The target is a Cyanovirin-N domain-containing protein from Ceratobasidium theobromae.

Target sequence: MHFTNLLAFAGASLVAVSGVQAANNFGTTCNSITMTSNNVLRASCRKVNGSYSTSTLDLNRCVVNNSGNLGCQSNGNYAYSCNYCGLVGSGSTTMSCQCSPGGHYTTLNLNNCVGNNDGSLTC

Starting nanobody binder, numbered sequentially along its chain: QVQLQESGGGLVQAGGSLRLSCAASGSSGSIKIATWYRQAPGKQREWVATMIPGGITEYASSVEGRFTLSRDNAKNTVYLQMNSLKPEDTAVYYCNLYIGNVHYWGQGTQVTVSS

In silico complex, binder last:
Amino acid sequence: MHFTNLLAFAGASLVAVSGVQAANNFGTTCNSITMTSNNVLRASCRKVNGSYSTSTLDLNRCVVNNSGNLGCQSNGNYAYSCNYCGLVGSGSTTMSCQCSPGGHYTTLNLNNCVGNNDGSLTC
Amino acid sequence: QVQLQESGGGLVQAGGSLRLSCAASGSSGSIKIATWYRQAPGKQREWVATMIPGGITEYASSVEGRFTLSRDNAKNTVYLQMNSLKPEDTAVYYCNLYIGNVHYWGQGTQVTVSS
Repeated sequence: MHFTNLLAFAGASLVAVSGVQAANNFGTTCNSITMTSNNVLRASCRKVNGSYSTSTLDLNRCVVNNSGNLGCQSNGNYAYSCNYCGLVGSGSTTMSCQCSPGGHYTTLNLNNCVGNNDGSLTC
Repeated sequence: QVQLQESGGGLVQAGGSLRLSCAASGSSGSIKIATWYRQAPGKQREWVATMIPGGITEYASSVEGRFTLSRDNAKNTVYLQMNSLKPEDTAVYYCNLYIGNVHYWGQGTQVTVSS
């Protein structure tokens, strides 16, 4: 609801430290967001020191297919039953897949599952 | 930026035909998967048809035998030929193209089948 979220006020320094250690919401501190395969997320993420680091993350460690609905779950191995996974629009944080049964799509905002740990994608 | 344009919709009498087109502009790669969905007013979006690599096609049971997918790779365009249209086919039709591990959606094209 407000235009300046994390960086425009006195709390910016606290948010910056928190941002590079966030448990999720990687999209707020990462750019160049792509998927390089059915299950591998790649992004350039901001480190505590202000520089950027490129890392990859196997989303099987973070995402589950729950009877055709993607969700966050440690070692959910969604890609064993989901194909043609990709971001919804270039650089988006939302992934879409066609999961069992075939021909149906399901989406997940990866900000719900993926964070940034000092420049490295994590979940 | 890749943009999709669906076209070919309109008003047609039951039993008639329409051909929908889905063209990608700004694309840097070939279409791997093309999928058509449709959404009637007040209903959830439903799957209609998919073309996967190798030109293999799949159809929802409600349209099988009446709808045919084809593509022109040189134009980055996918077509949905819709024959023997029924009032139940009335919906906004959406194209989804999977290019370079990204899903692109068009704005939709209206198909209205009158009895």

All structures and outcomes here are predictions from computer-built interfaces, not measurements.

## Positions 53 and 102

Could Pro53Phe and Val102Ser cost the binder some of its grip on the target? Yes, the predicted grip loosens. In the starting design, the first reference, Pro53 in the binder's CDR2 loop grazes the target's Tyr84, and Val102 in CDR3 rests against the target's Gly89. The candidate has no reliable pose, so neither replacement can be singled out.

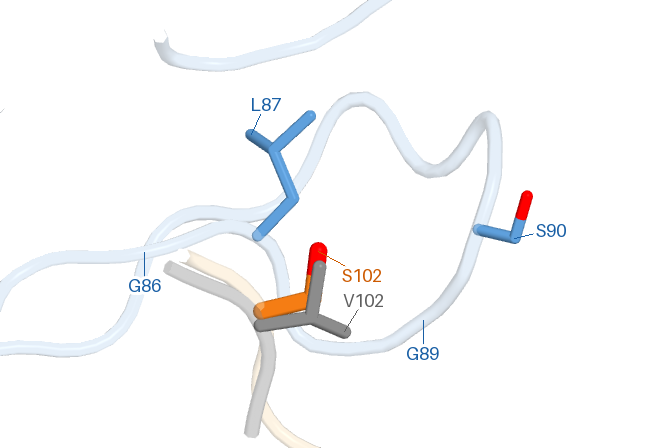
Val102Ser, with the old side chain in gray, the new one in orange, and target residues including Gly89 and Ser90 in blue. The close-ups each come from a single predicted structure, whose polar contacts are dashed; the text counts only contacts that most of the models share.

## Positions 53 and 101

Is predicted binding lower or higher after Pro53Ile and Asn101Pro? Lower. In the reference, CDR3's Asn101 lies against the target's Met35, hydrogen-bonds to its backbone, and pairs backbone to backbone with the target's Leu87. Proline lacks a backbone NH and could disturb that pairing, though the candidate's placement is too uncertain to tell.

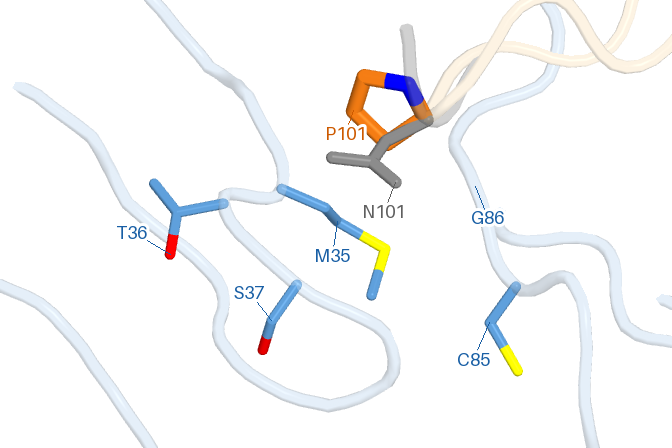
Asn101Pro beside the target's Met35, Thr36 and Ser37.

## Positions 33 and 101

Which word fits the predicted binding of the Ile33Phe, Asn101Asp candidate: stronger or weaker? Weaker, by far, with no dependable pose. Ile33 in CDR1 normally sits against the target's Tyr84, and phenylalanine adds bulk there. Aspartate brings a charge and cannot donate asparagine's side-chain hydrogen bond, which may matter beside the target's Met35.

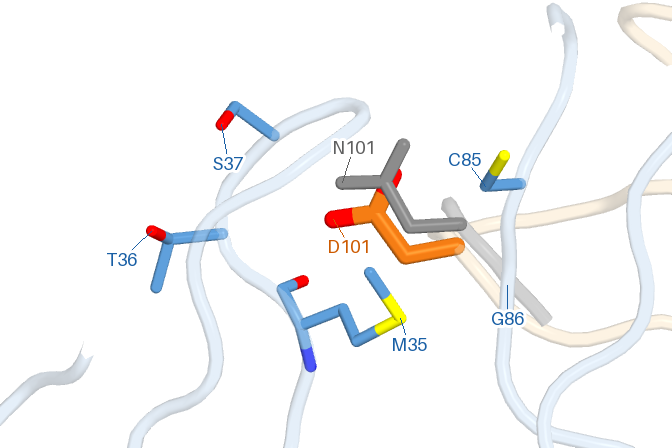
Asn101Asp overlaid on the reference pose, near the target's Met35, Thr36 and Ser37.

## Positions 35 and 104

Might Thr35Ser and Tyr104Arg loosen the binder's hold? Yes, the modelled hold weakens. The binder's Thr35 in CDR1 only brushes the target's Gln98, while Tyr104 in CDR3 hydrogen-bonds to the target's Ser90. A flexible, charged arginine may be a poor stand-in for that ring, but no trustworthy pose shows what either replacement does.

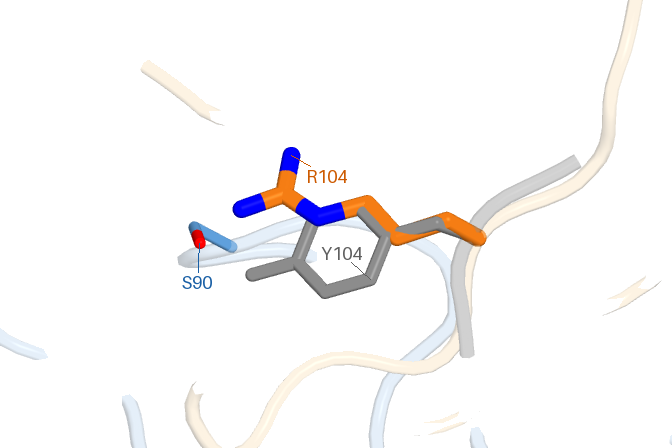
Tyr104Arg overlaid on the reference pose, beside the target's Ser90.

## Positions 53 and 101 again

Is the expected binding lower or higher after Pro53Ser and Asn101Phe? Much higher, and this candidate becomes the reference. Phe101 gives up the hydrogen bond to the target's Met35 but spreads across Met35, Thr36 and Ser37, keeping the backbone pairing with Leu87. The binder's framework Tyr37 also gains a hydrogen bond to the backbone of the target's His104. Ser53 makes no lasting contact, so the ring's broader coverage is a plausible cause, though the replacements are not tested apart.

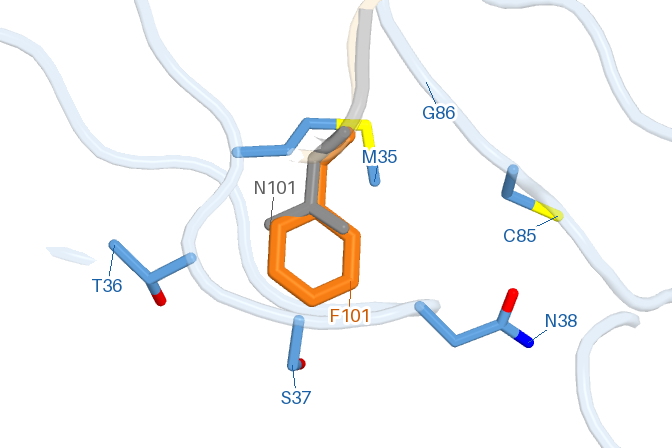
Asn101Phe with the target's Met35, Thr36, Ser37 and Asn38.

## Positions 101 and 104

Stronger or weaker: which describes predicted binding with Phe101Pro and Tyr104Phe? Far weaker, and the candidate cannot be placed reliably. Proline removes both the ring that covers the target's Met35 to Ser37 and a backbone NH, again putting the pairing with Leu87 at risk. The binder's Tyr104, which only skims the target's Ser90 in this reference, loses its hydroxyl.

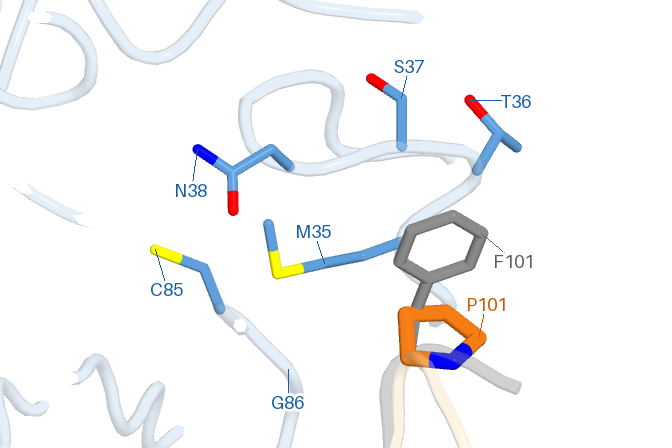
Phe101Pro near the target's Met35, Thr36 and Ser37.

## Positions 35 and 52

Could Thr35His and Ile52Asn cost the binder some grip? No, the predicted grip stays about as before, and the reference is kept. The binder's His35 brushes the target's Gln98 just as threonine does, while Asn52 in CDR2 loses isoleucine's faint touch on the target's Tyr84. Both positions appear to lie on the fringe of the interface.

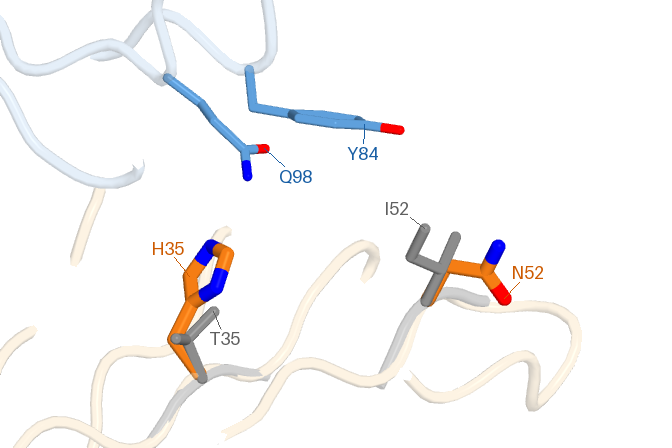
Thr35His and Ile52Asn with the target's Tyr84 and Gln98.

## Positions 101 and 103

Does computed binding end up lower or higher after Phe101Leu and His103Ala? Much lower, with no settled pose. In the reference, CDR3's His103 hydrogen-bonds to the backbones of the target's Tyr84 and Ser96, lies against Gly86 and Ser96, and pairs through its own backbone with Leu87 and Gly89. Alanine cannot supply those side-chain bonds, and the ring at binder position 101 disappears too, so either loss could contribute.

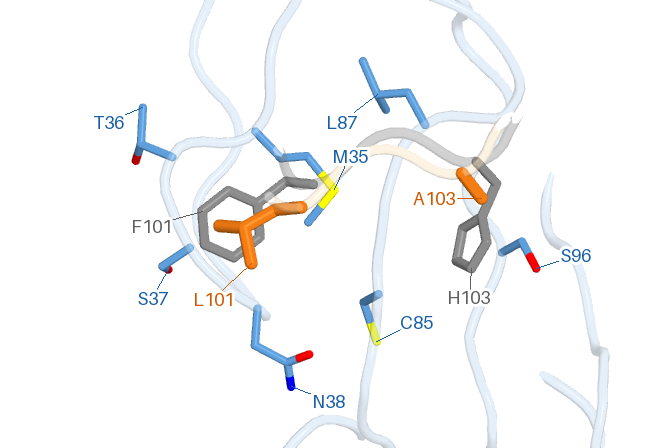
Phe101Leu and His103Ala overlaid on the reference pose, near the target's Met35, Leu87 and Ser96.

## Positions 101 and 102

Is stronger or weaker the word for predicted binding with Phe101Gln and Val102Ile? Weaker. The binder's Gln101 keeps the target's Met35, Ser37 and Leu87 but lets go of Thr36. Ile102 reaches the target's Ser90 as well as Gly89. That extra reach may not make up for exchanging a broad, flat ring for a flexible polar chain.

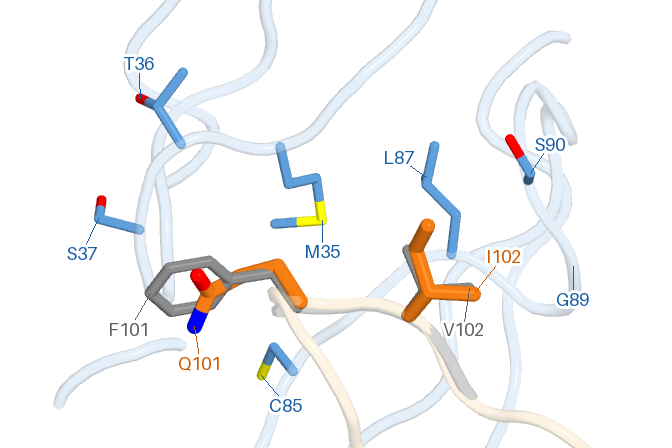
Phe101Gln and Val102Ile with the target's Met35 to Ser37, Gly89 and Ser90.

## Positions 102 and 103

Could Val102Thr and His103Thr take away some of the binder's grip? Yes, the predicted grip loosens greatly, and no credible pose emerges. Threonine matches valine's shape against the target's Gly89 but is more polar. At binder position 103, it is probably too short to bridge the backbones of the target's Tyr84 and Ser96 as histidine does.

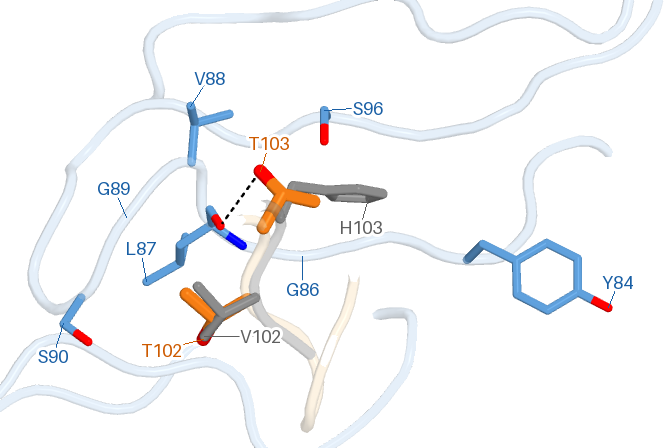
His103Thr and Val102Thr with the target's Tyr84, Gly86, Gly89 and Ser96.

## Positions 52 and 56

Is modelled binding lower or higher after Ile52Thr and Ile56Thr? Higher, and both replacements enter the reference. Within CDR2, position 52 still only grazes the target's Tyr84, and position 56 has no steady contact before or after. Threonine keeps isoleucine's branching while suiting water better, but the contacts do not explain the gain.

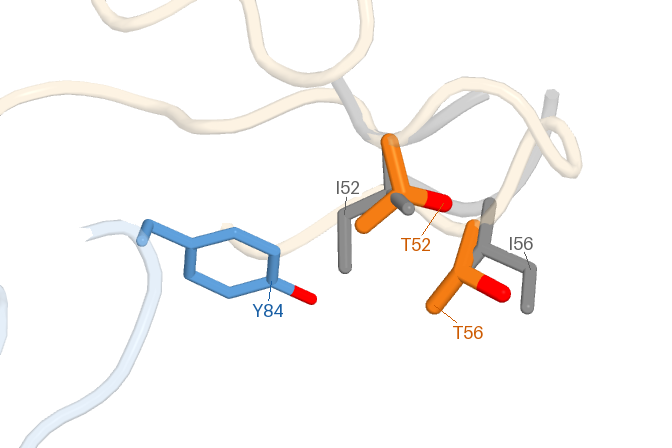
Ile52Thr and Ile56Thr with the target's Tyr84.

## Positions 58 and 101

Which suits the Glu58Val, Phe101Tyr candidate's expected binding: stronger or weaker? Weaker. CDR2 position 58 has no regular contact either way, and Tyr101 keeps all of phenylalanine's partners. Elsewhere, the binder's His103 gains contact with the target's Tyr105, but the framework loses ground: Tyr37 and Trp47 give up their hydrogen bond and packing with the target's His104, and Trp105 its packing on the target's Tyr105. The binder may sit slightly differently, through either replacement.

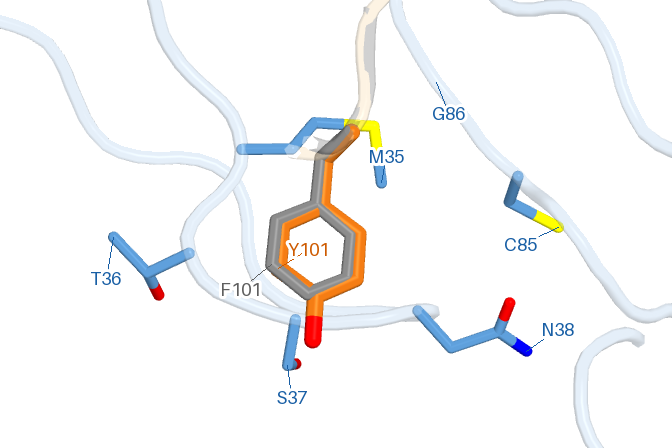
Phe101Tyr beside the target's Met35, Thr36, Ser37 and Asn38.

## Positions 28 and 33

Might Ser28Asp and Ile33Leu cost the binder some of its hold? No, the predicted hold tightens, making this the new reference. In CDR1, Leu33 keeps the target's Tyr84 and adds Gln98, while position 28 still lacks a stable contact. The binder's Tyr104 also regains its hydrogen bond to the target's Ser90. Leucine branches farther from the backbone, which may help it span both partners, though Asp28 could play a part.

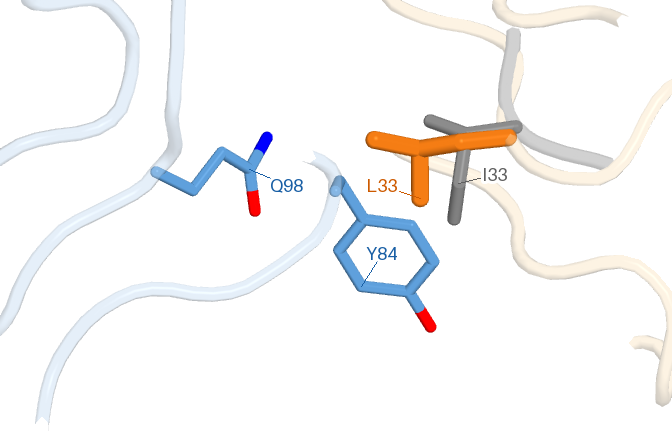
Ile33Leu with the target's Tyr84 and Gln98.

## Positions 50 and 98

Is predicted binding lower or higher with Thr50Tyr and Tyr98Lys? Lower. CDR2's Tyr50 turns a faint touch on the target's Gln98 into packing on Gln98 and His104, and the binder's Val102 reaches the target's Ser90. CDR3's Lys98 still lies against the target's Tyr84 and Cys85, but lacks tyrosine's hydrogen bond to the Cys85 backbone. The binder's Leu33 also leaves Gln98, and its Tyr104 loses the bond to Ser90. These losses seem to outweigh the added packing.

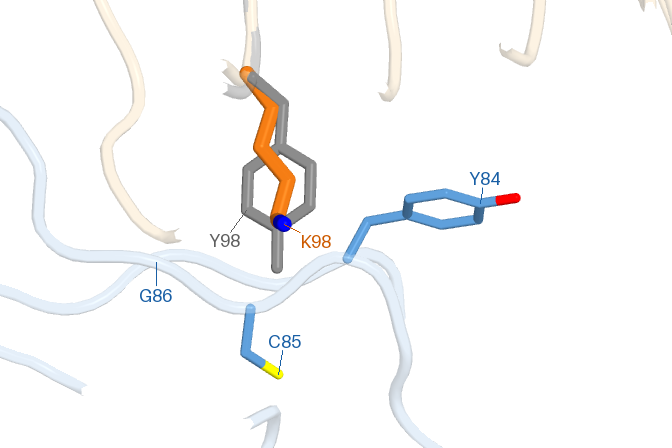
Tyr98Lys beside the target's Tyr84, Cys85 and Gly86.

## Positions 101 and 103 again

Stronger or weaker: how is the Phe101Arg, His103Tyr candidate predicted to bind? Far weaker, with its position unresolved. Arginine puts a charge where phenylalanine covers the target's uncharged Met35, Thr36 and Ser37. Tyrosine is aromatic like histidine, but is longer and lacks the ring nitrogens, so it may not reproduce the bonds to the target's Tyr84 and Ser96.

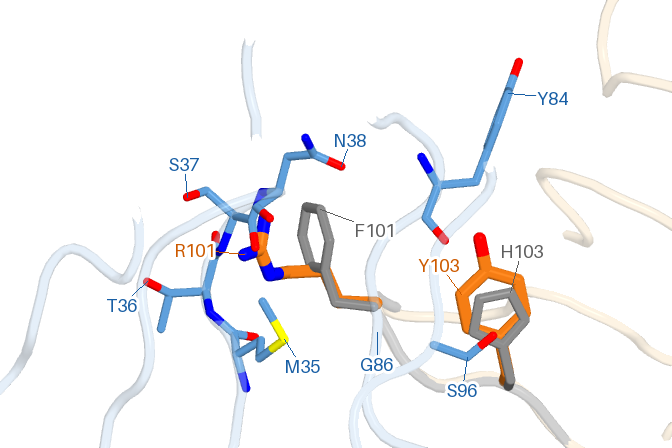
His103Tyr and Phe101Arg overlaid on the reference pose, near the target's Met35, Tyr84 and Ser96.

## Positions 100 and 103

Could Gly100Leu and His103Asn cost the binder some grip? Yes, the computed grip loosens sharply, leaving no reliable pose. Gly100 has no steady target contact, but its flexibility may help CDR3 turn. Asparagine can both donate and accept hydrogen bonds, yet may lack histidine's reach and flat face against the target's Gly86 and Ser96.

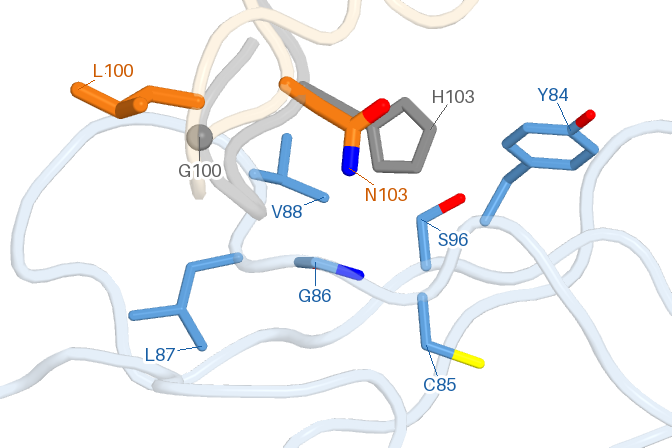
His103Asn and Gly100Leu overlaid on the reference pose, near the target's Tyr84, Gly86 and Ser96.

## Positions 98 and 103

Is the expected binding lower or higher after Tyr98Trp and His103Asn? Much lower, again without a dependable pose. Tryptophan is bulkier than the binder's Tyr98 and has no hydroxyl to offer the backbone of the target's Cys85. The fall resembles that of the other His103Asn candidate, which casts suspicion on the shared replacement without clearing tryptophan.

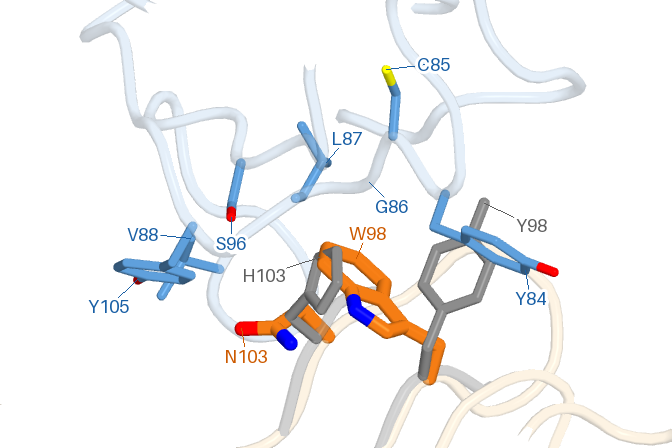
His103Asn and Tyr98Trp overlaid on the reference pose, near the target's Tyr84, Cys85 and Ser96.

## Positions 33 and 101 again

Which word fits predicted binding with Leu33Phe and Phe101Val: stronger or weaker? Weaker, by a wide margin. The binder's Phe33 keeps the target's Tyr84 and Gln98. Val101 retains the target's Met35, Ser37 and Leu87 but, like glutamine earlier, misses Thr36. The binder's Trp105 also loses a hydrogen bond to the target's Tyr105. Valine may cover too little surface, though crowding by Phe33 is also possible.

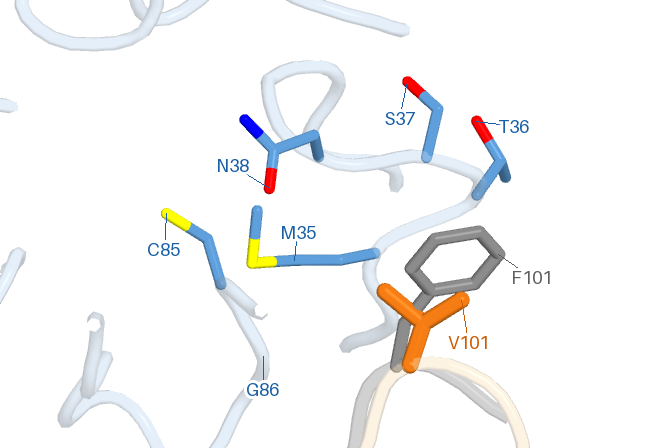
Phe101Val beside the target's Met35, Thr36 and Ser37.

## Positions 98 and 100

Could Tyr98Leu and Gly100Gln loosen the binder's grip? Yes, the predicted grip is far looser. The binder's Leu98 abandons the target's Tyr84 and Cys85, hydrogen bond included, and meets Tyr80 instead, while Gln100 finds no regular partner. The binder's Leu33, Arg45 and Tyr104 lose their links to the target's Gln98, Tyr105 and Ser90, respectively. Such scattered losses suggest that the whole binder shifts.

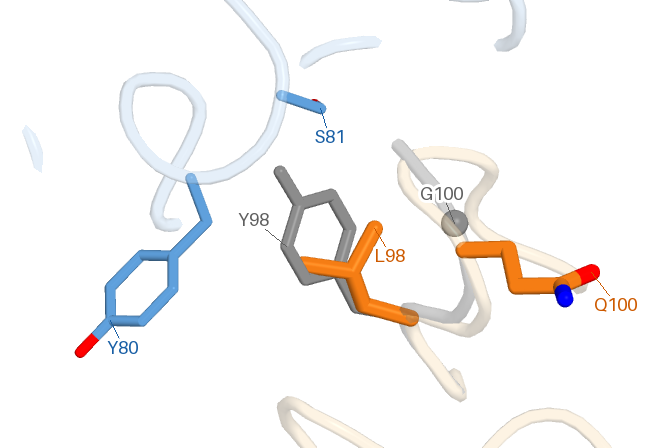
Tyr98Leu and Gly100Gln near the target's Tyr80 and Ser81, with the reference binder overlaid on the candidate's pose.

## What the predictions favor

The best design carries Ser28Asp, Ile33Leu, Ile52Thr, Pro53Ser, Ile56Thr and Asn101Phe. It is predicted to bind far better than the start, with a confidently modelled interface.

Final sequence: QVQLQESGGGLVQAGGSLRLSCAASGSDGSIKLATWYRQAPGKQREWVATMTSGGTTEYASSVEGRFTLSRDNAKNTVYLQMNSLKPEDTAVYYCNLYIGFVHYWGQGTQVTVSS

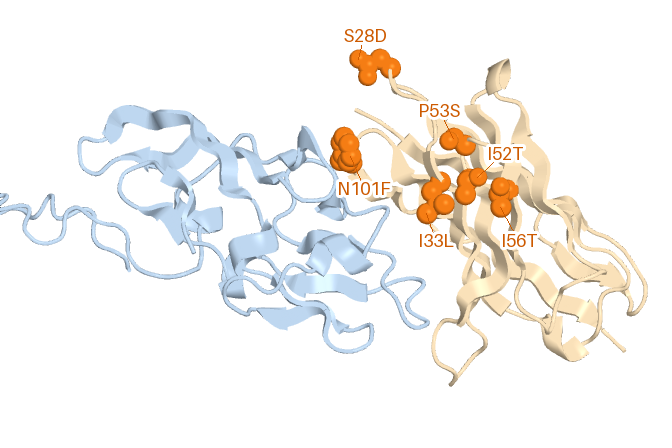
The final complex, with the target in pale blue, the binder in pale orange, and side chains that differ from the start as orange spheres.

The predictions favor a CDR3 that pairs its backbone with the target's Leu87 and Gly89 through binder positions 101 and 103. They prefer phenylalanine at 101, covering the target's Met35 to Ser37, and histidine at 103, bonding to the backbones of the target's Tyr84 and Ser96. Tyrosine at binder position 98 offers both packing on the target's Tyr84 and a bond to the Cys85 backbone.

Around this core, the favored binder has Leu33 against the target's Tyr84 and Gln98, a small nonpolar Val102 against Gly89, and Tyr104 bonding to Ser90. Its framework Tyr37, Arg45, Trp47 and Trp105 engage the target's His104 and Tyr105. Small polar residues at binder positions 52, 53 and 56 accompany gains, for reasons the contacts leave open.

The predictions argue against replacing the binder's His103 or Tyr98, and against proline, charged or smaller side chains at 101, where even tyrosine appears in a weaker candidate. Because the replacements all come in pairs, these preferences for individual positions remain inferences.